Edits to a minibinder against NrdH-redoxin

The target is bacterial NrdH-redoxin: MYMQIKIYSTPMCPYCHMLKDYLKGKGIQFEDINVATDEAAAEEMVKKSGQMGVPVSIIAKDDSTEEVIVGFDKARLNQILGIN

The starting binder is: GNQMSKKIQKIEKLMKKFFKKLAKEKKKKSMEEAHKEFQKILEENGLDDLDQEDQSYFYFLFALFYRRYVRQ

A model of the two together, with the target as the first chain:
Amino acid sequence: MYMQIKIYSTPMCPYCHMLKDYLKGKGIQFEDINVATDEAAAEEMVKKSGQMGVPVSIIAKDDSTEEVIVGFDKARLNQILGIN
Amino acid sequence: GNQMSKKIQKIEKLMKKFFKKLAKEKKKKSMEEAHKEFQKILEENGLDDLDQEDQSYFYFLFALFYRRYVRQ
């Protein structure tokens, strides 16, 4: 199963950095989307997550389902990404 | 919970005033410089201890205000 991971973040956000560092430390590839400079991406993040906050992880699976994770939720990331 | 708090509402008001002030200065501040200066304002007002939910809103709002500031 292939998963495509988008991380919506801002440059000064500590939890965004912690999330990205965690995924990098696990060897997990992701697209880092800076919503400070990309208004369309900020709008997409709010639409999909229902909130005006960072970080947001959107994990798209090859069966067309998406998981939306608000904040740095390590337990949920581990469950969805198979990090057990 | 730690829902949208009165704390984050107060911070948004301070942030609006802060960026209004910065917009009157001749030189633009970098995002890092603006954040450092605003952090001092939060500390002076006892508003610098944010839980994860408030931090989530704070950094999103800060990015939006900063983008508007540099583009205006």
């Amino acid at each position: 199963m292939y998963m495509q991971i988008k991380i919506y973040s801002t440059p000064m956000c500590p939890y965004c950095h912690m999330l990205k560092d965690y995924l990098k430390g696990k060897g997990i590839q992701f697209e880092d989307i800076n919503v400070a400079t990309d208004e369309a991406a900020a709008e997409e993040m709010v639409k999909k997550s229902g909130q005006m906050g960072v970080p947001v992880s959107i994990i798209a699976k090859d069966d067309s389902t998406e998981e939306v994770i608000v904040g740095f939720d390590k337990a949920r990331l581990n469950q969805i990404l198979g990090i057990n | 919970g730690n829902q949208m708090s009165k704390k984050i509402q107060k911070i948004e008001k301070l942030m609006k005033k802060f960026f209004k002030k910065l917009a009157k200065e001749k030189k633009k501040k970098s995002m890092e410089e603006a954040h450092k200066e605003f952090q001092k304002i939060l500390e002076e007002n006892g508003l610098d201890d944010l839980d994860q939910e408030d931090q989530s809103y704070f950094y999103f709002l800060f990015a939006l205000f900063y983008r508007r500031y540099v583009r205006q």

All structures and changes in binding described here are computed predictions rather than measurements.

The first mutant puts glutamate in place of the binder's Lys17, in helix 1, and glutamine in place of Tyr57, in helix 3. Lys17 makes no lasting contact with the target, while Tyr57 rests on target Met52. With both edits adopted, the target is predicted to be held more tightly, so this becomes the parent sequence, the best design so far and the basis for further edits. Glu17 stays off the interface, and Gln57 only grazes target Met52 and Gly53. The contacts do not explain the gain, and neither edit can be credited alone.

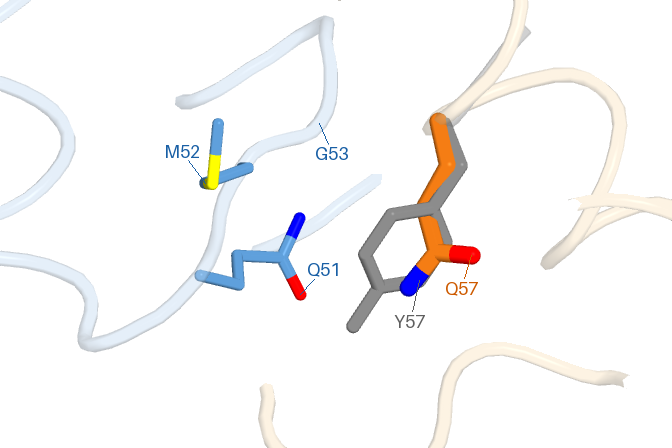
Glutamine in place of Tyr57 near target Gln51, Met52 and Gly53, with the old side chain gray, the new one orange and target residues blue. Only one of the repeated predictions is pictured each time, with dashes for its possible hydrogen bonds; some don't hold up in repeat predictions, and the text doesn't count them.

The next mutant has leucine in place of Gln52 and proline in place of Ser56, both in helix 3. Gln52 lies against target Tyr15, and Ser56 hydrogen-bonds to the backbone of target Val54 through both its backbone and its hydroxyl. Following these edits, predicted binding is greatly reduced, and the parent sequence stands. The binder cannot be placed reliably on the target. Proline may distort the helix, though this pair does not separate its effect from leucine's.

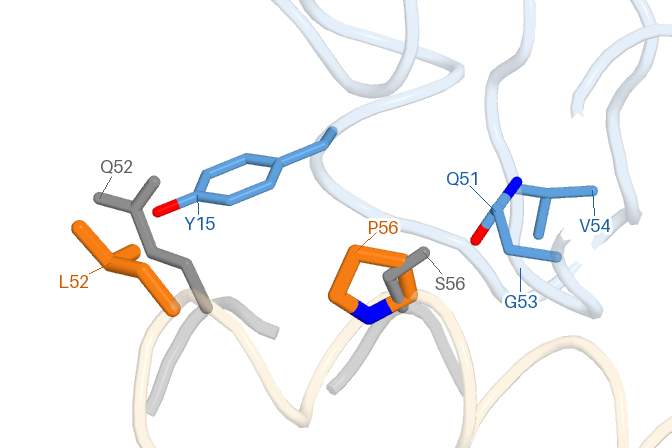
Leucine in place of Gln52 and proline in place of Ser56, with target Tyr15, Gln51, Gly53 and Val54.

In helix 2, glutamate goes in place of Met31, which touches target Pro11 and Met12. Predicted affinity improves on the parent sequence, and the edit is kept. Glu31 touches the same residues, but helix 3 settles differently. Binder Ser56 gains a hydrogen bond to target Gln51, Tyr59 gains a backbone hydrogen bond with target Thr10, and Leu64 meets target Ala36. Meanwhile Phe60 leaves target Val46, Ala63 leaves target Ala36, and Arg67 loses its bond to target Val35. The benefit may come from this reseating, since the glutamate forms no salt bridge with the target.

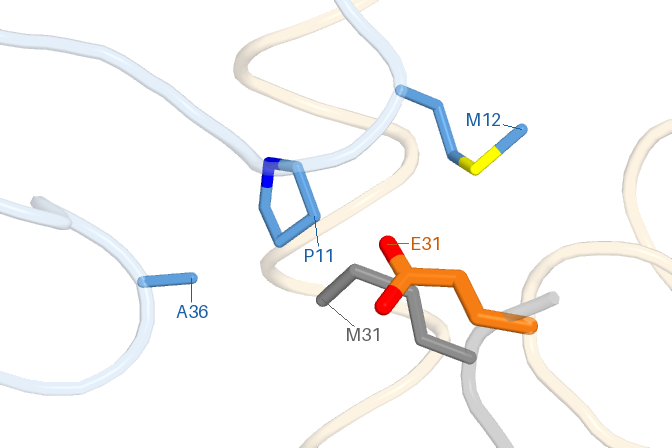
Glutamate in place of Met31, with target Pro11, Met12 and Ala36.

Glycine in place of Ala63 removes a helix 3 methyl group that sits against target Thr10. Introducing it is predicted to raise binding, and it joins the parent sequence. Gly63 just brushes target Thr10 and Ala36, and binder Arg67 now leans on that alanine. Glycine usually costs helix stability, so the likely compensation is that the helix can lie closer to the target.

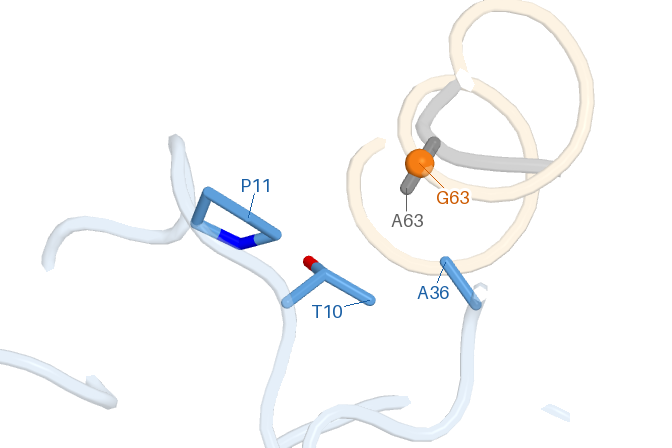
Glycine in place of Ala63, with target Thr10, Pro11 and Ala36.

Next come methionine in place of Ser56 and alanine in place of Gly63. The serine bonds to target Gln51 and Val54 and touches Gly53, while the glycine skims target Thr10 and Ala36. With both adopted, the target is expected to be held about equally tightly, so neither is kept. Met56 loses the hydroxyl's bonds but retains the backbone bond to target Val54 and reaches target Val70 and Gly71. Ala63 again presses on target Thr10. Since alanine reverses a favorable edit, methionine may be making up the difference.

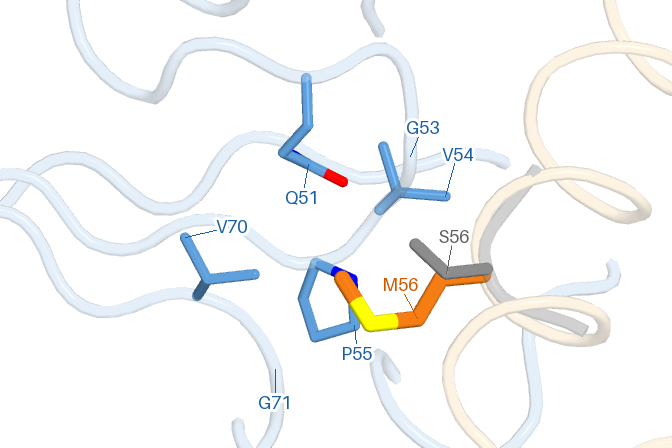
Methionine in place of Ser56, with target Gln51, Gly53, Val54, Val70 and Gly71.

Another mutant has tryptophan in place of Gln52, the neighbor of target Tyr15. Following this edit, computed binding is essentially unaltered, and the parent sequence keeps glutamine. The indole touches target Tyr15, Val70 and Gly71, while binder Ser56 slips off target Gly53. Covering more surface from this position apparently brings no net benefit.

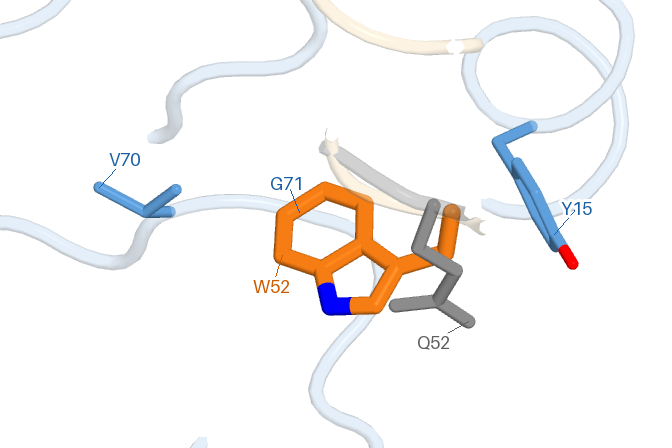
Tryptophan in place of Gln52, with target Tyr15, Val70 and Gly71.

Glutamate in place of Asp54 is then paired with arginine in place of Leu64, both in helix 3. Asp54 has no regular partner on the target, and Leu64 touches target Ala36. Predicted affinity shows no real departure from the parent sequence, which stays. Glu54 remains out of contact, while Arg64 holds on to target Ala36 and adds a salt bridge to target Glu39. An exposed ion pair may barely repay the cost of shedding water.

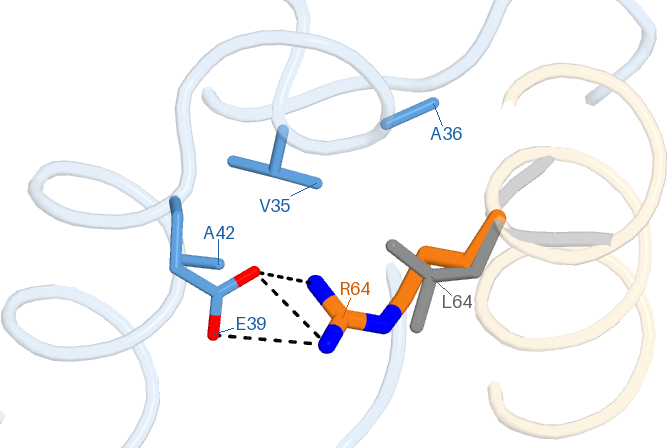
Arginine in place of Leu64, with target Val35, Ala36, Glu39 and Ala42.

Histidine in place of Leu64 changes that same contact with target Ala36. Introducing it is predicted to lower binding, so leucine remains. His64 touches target Val35 and Ala36 and bonds to the valine's backbone, but binder Ser56 loses its bond to target Gln51, and Phe60 leaves target Gly53. Accommodating the ring seems to disturb the fit further along the helix.

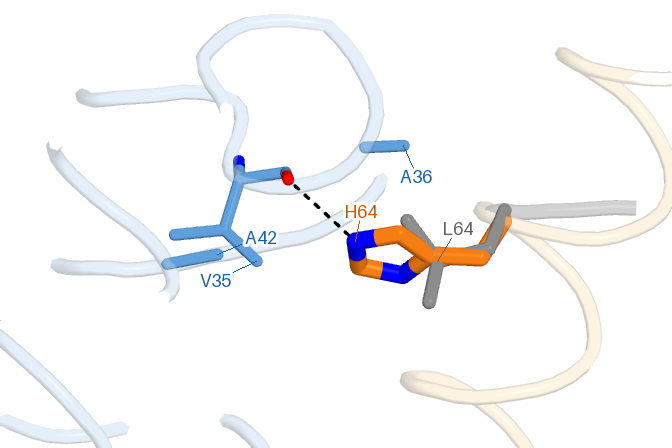
Histidine in place of Leu64, with target Val35, Ala36 and Ala42.

Back in helix 2, leucine goes in place of His35, which lies against target Met12. Should this edit be adopted, the modelled hold on the target stays about the same, so it is set aside. Leu35 also meets target Met12, while binder Phe62 loses touch with it. One way of covering the methionine may simply have replaced another.

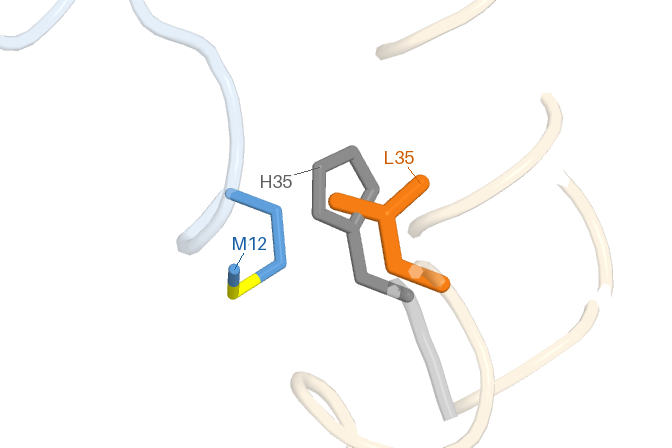
Leucine in place of His35, with target Met12.

The following mutant has alanine in place of Glu31 and leucine in place of Phe60. Glu31 touches target Pro11 and Met12, and Phe60, in helix 3, sits among target Val35, Ala42, Met45, Met52, Gly53 and Val54. After these edits, predicted binding is sharply reduced, and both are dropped. Ala31 loses target Pro11, and Leu60 no longer reaches target Val35 or Ala42. An underfilled hydrophobic pocket is a plausible cause, although either shortened side chain could contribute.

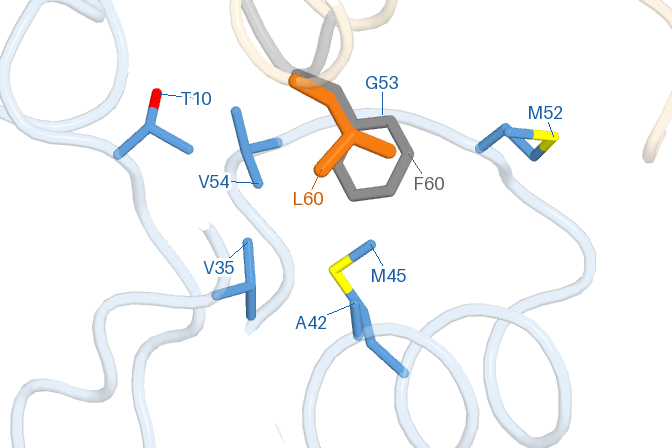
Leucine in place of Phe60, with target Val35, Ala42, Met45, Met52, Gly53 and Val54.

Glutamate in place of Gln52 puts a charge on the side chain touching target Tyr15. Computed affinity is about level with the parent sequence, which is retained. Glu52 keeps the same contact. With amide, acid and indole all faring alike, this position appears permissive.

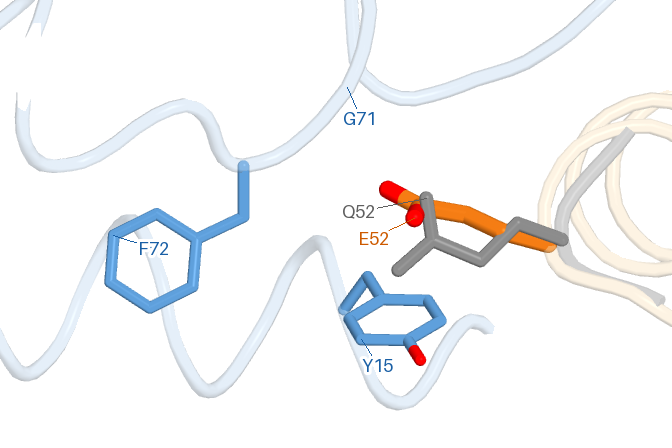
Glutamate in place of Gln52, with target Tyr15, Gly71 and Phe72.

Alanine in place of Gly63 now comes with tyrosine in place of Leu64, where the glycine skims target Thr10 and both old residues meet target Ala36. Introducing the pair is expected to lower binding greatly, and it is discarded. Ala63 presses on both target residues, while Tyr64 finds no stable contact. Binder Glu31 loses target Pro11, and Ser56 loses target Gln51 and Gly53. The combined bulk probably shifts the binder out of its seat.

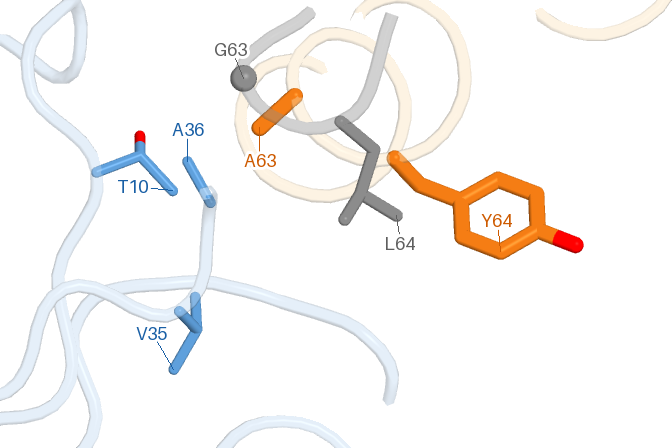
Alanine in place of Gly63 and tyrosine in place of Leu64, with target Thr10, Val35 and Ala36.

The next edits are leucine in place of Glu31, beside target Pro11 and Met12, and aspartate in place of Gln57, which grazes target Met52 and Gly53. With both adopted, the target is predicted to be held far more weakly, so the parent sequence stands. No dependable bound structure emerges to explain this. Losing the glutamate could undo the earlier reseating, and aspartate is a poor helix former, but their effects cannot be separated.

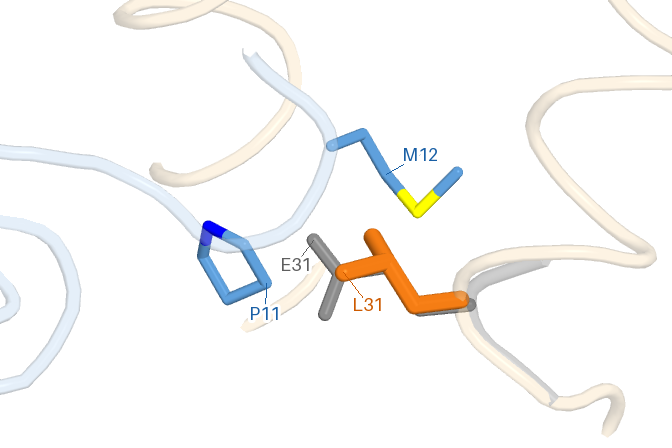
Leucine in place of Glu31, laid onto the parent's pose, with target Pro11 and Met12.

Proline in place of Ser56 is now made alone, at the residue that bonds to target Gln51 and Val54. Following this edit, modelled binding falls steeply, and serine stays. Pro56 still touches target Gly53 and Val54 and keeps the backbone bond to the latter, but the hydroxyl's bonds are gone. Methionine lost those too without such a fall, so proline probably strains the helix while offering no extra packing in return.

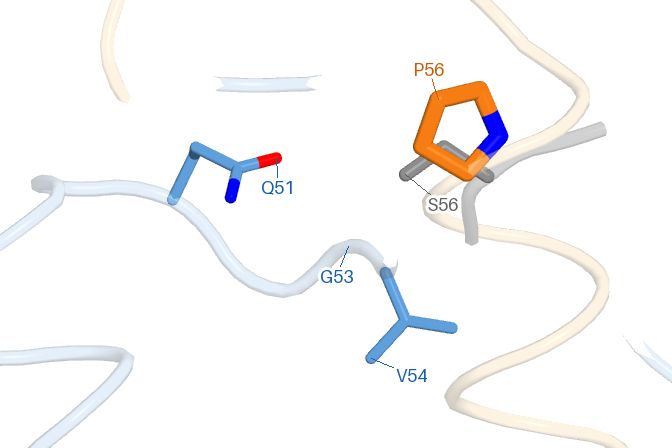
Proline in place of Ser56, with target Gln51, Gly53 and Val54.

Glutamine in place of Phe60 changes the occupant of the target pocket that includes Val35, Met45 and Val54. Predicted affinity drops far below that of the parent sequence, and the edit is rejected. The binder's position on the target becomes uncertain. A flexible, polar amide is presumably a poor substitute for an aromatic ring in such greasy surroundings.

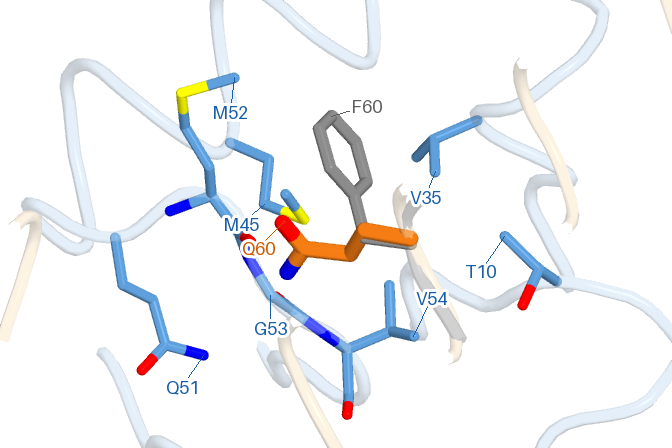
Glutamine in place of Phe60, laid onto the parent's pose, with target Val35, Met45, Met52, Gly53 and Val54.

Another mutant combines lysine in place of Glu31, next to target Pro11 and Met12, with leucine in place of Gln55, a helix 3 residue touching target Tyr15. Introducing these is predicted to lower binding severely, and neither is carried forward. The modelled complex is too uncertain to read contacts from. The charge reversal is a suspect, since each mutant that replaces Glu31 fares badly, but each also carries a second edit.

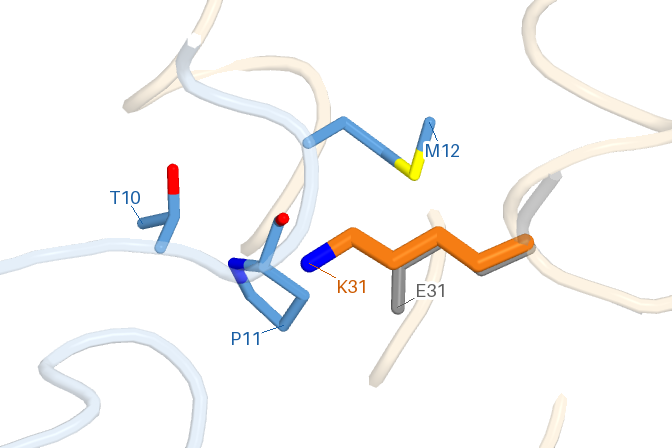
Lysine in place of Glu31, laid onto the parent's pose, with target Thr10, Pro11 and Met12.

In helix 3, asparagine goes in place of Phe62, which touches target Met12, and proline in place of Leu64, which touches target Ala36. Should both be adopted, the expected hold on the target is much weaker, so the parent sequence is unchanged. No convincing bound arrangement is found. The Phe62 contact has been lost before at no evident cost, which points toward proline disrupting the helix, though asparagine may also weaken the fold.

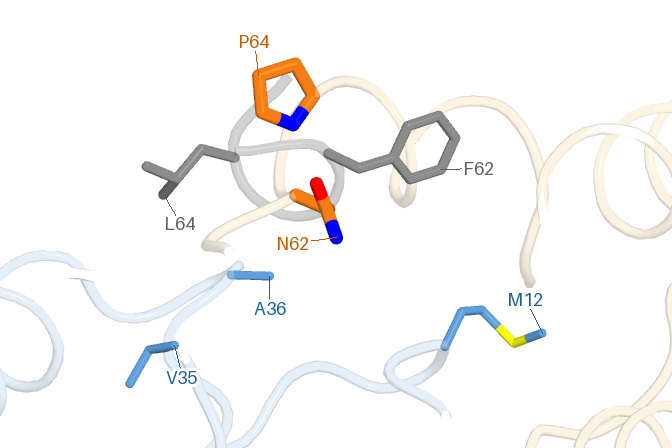
Asparagine in place of Phe62 and proline in place of Leu64, with target Met12, Val35 and Ala36.

Glutamine then goes in place of Gly63, which lightly contacts target Thr10 and Ala36. Following this edit, computed binding is much reduced, and glycine is retained. Gln63 rests on target Ala36, binder Arg67 bonds to that residue's backbone, and binder Asn2 meets target Gln51. However, Glu31 leaves target Pro11, and the bonds from Ser56 to target Gln51 and from Tyr59 to target Thr10 disappear. As with alanine, a side chain here seems to prop the helix out of position.

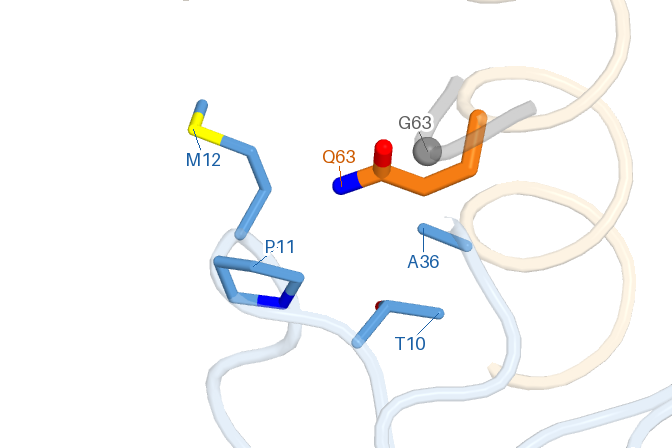
Glutamine in place of Gly63, with target Thr10, Pro11, Met12 and Ala36.

Leucine in place of His35 is next combined with methionine in place of Ser56. The histidine touches target Met12, and the serine engages target Gln51, Gly53 and Val54. Predicted affinity improves over the parent sequence, and both edits are kept. Leu35 covers target Met12 as binder Phe62 leaves it. Met56 keeps the backbone bond to target Val54 and spreads over target Gly53, Val54, Val70 and Gly71, while binder Asn2 gains contact with target Gly50 and Gln51. Leucine alone made little difference, so methionine's wider packing, now with Gly63 present, is the likelier source, although the edits may depend on each other.

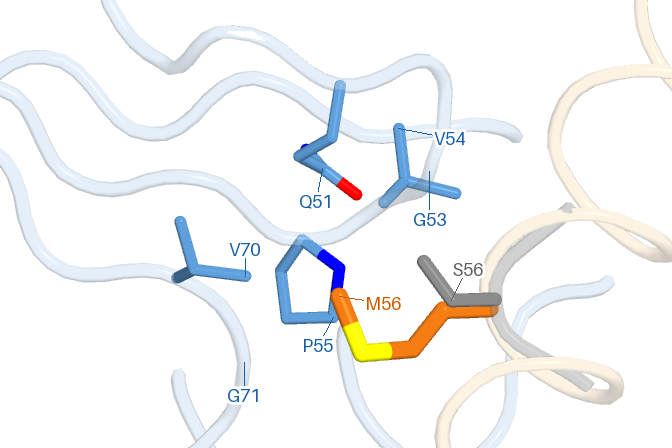
Methionine in place of Ser56, with target Gln51, Gly53, Val54, Pro55, Val70 and Gly71.

This mutant is the best design overall, carrying Glu17, Glu31, Leu35, Met56, Gln57 and Gly63. Its interface is modelled with confidence, and it is predicted to bind far better than the starting binder.

Its sequence is: GNQMSKKIQKIEKLMKEFFKKLAKEKKKKSEEEALKEFQKILEENGLDDLDQEDQMQFYFLFGLFYRRYVRQ

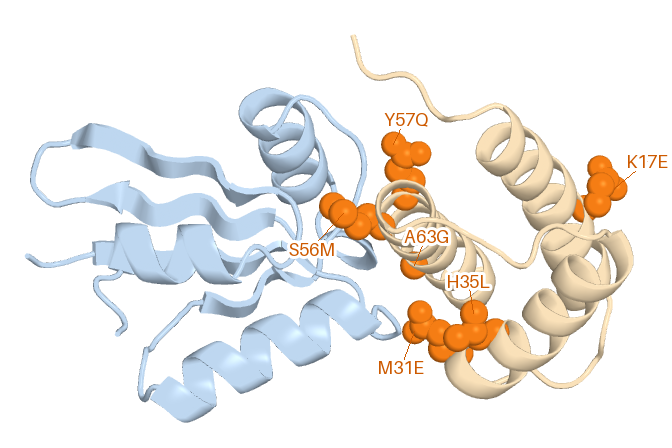
The whole final complex, with the target pale blue, the binder pale orange and side chains that differ from the start as orange spheres.

For this target, the predictions favor a binder whose helix 3 lies close against the surface. Phe60 supplies a large aromatic ring for the pocket around target Val35, Ala42, Met45 and Val54. Tyr59, never varied, lies over target Met12, Cys13 and Pro14 and bonds to target Thr10. Binder position 63 does best as glycine. Position 56 makes a backbone bond to target Val54, and methionine there, favored together with Leu35, extends the packing to target Val70 and Gly71. From helix 2, Glu31, Glu32 and Leu35 gather around target Met12, with glutamate preferred to methionine at 31. Binder Gln52 and Gln55 meet target Tyr15, and position 52 accepts quite different side chains. Position 64 suits leucine and appears to tolerate arginine.

The predictions disfavor proline in helix 3, a smaller or polar residue at binder position 60, added bulk at 63, and histidine or possibly other rings at 64. They also give little reason to chase an extra hydrogen bond or salt bridge at the rim, least of all when it loosens the fit along the middle of the helix.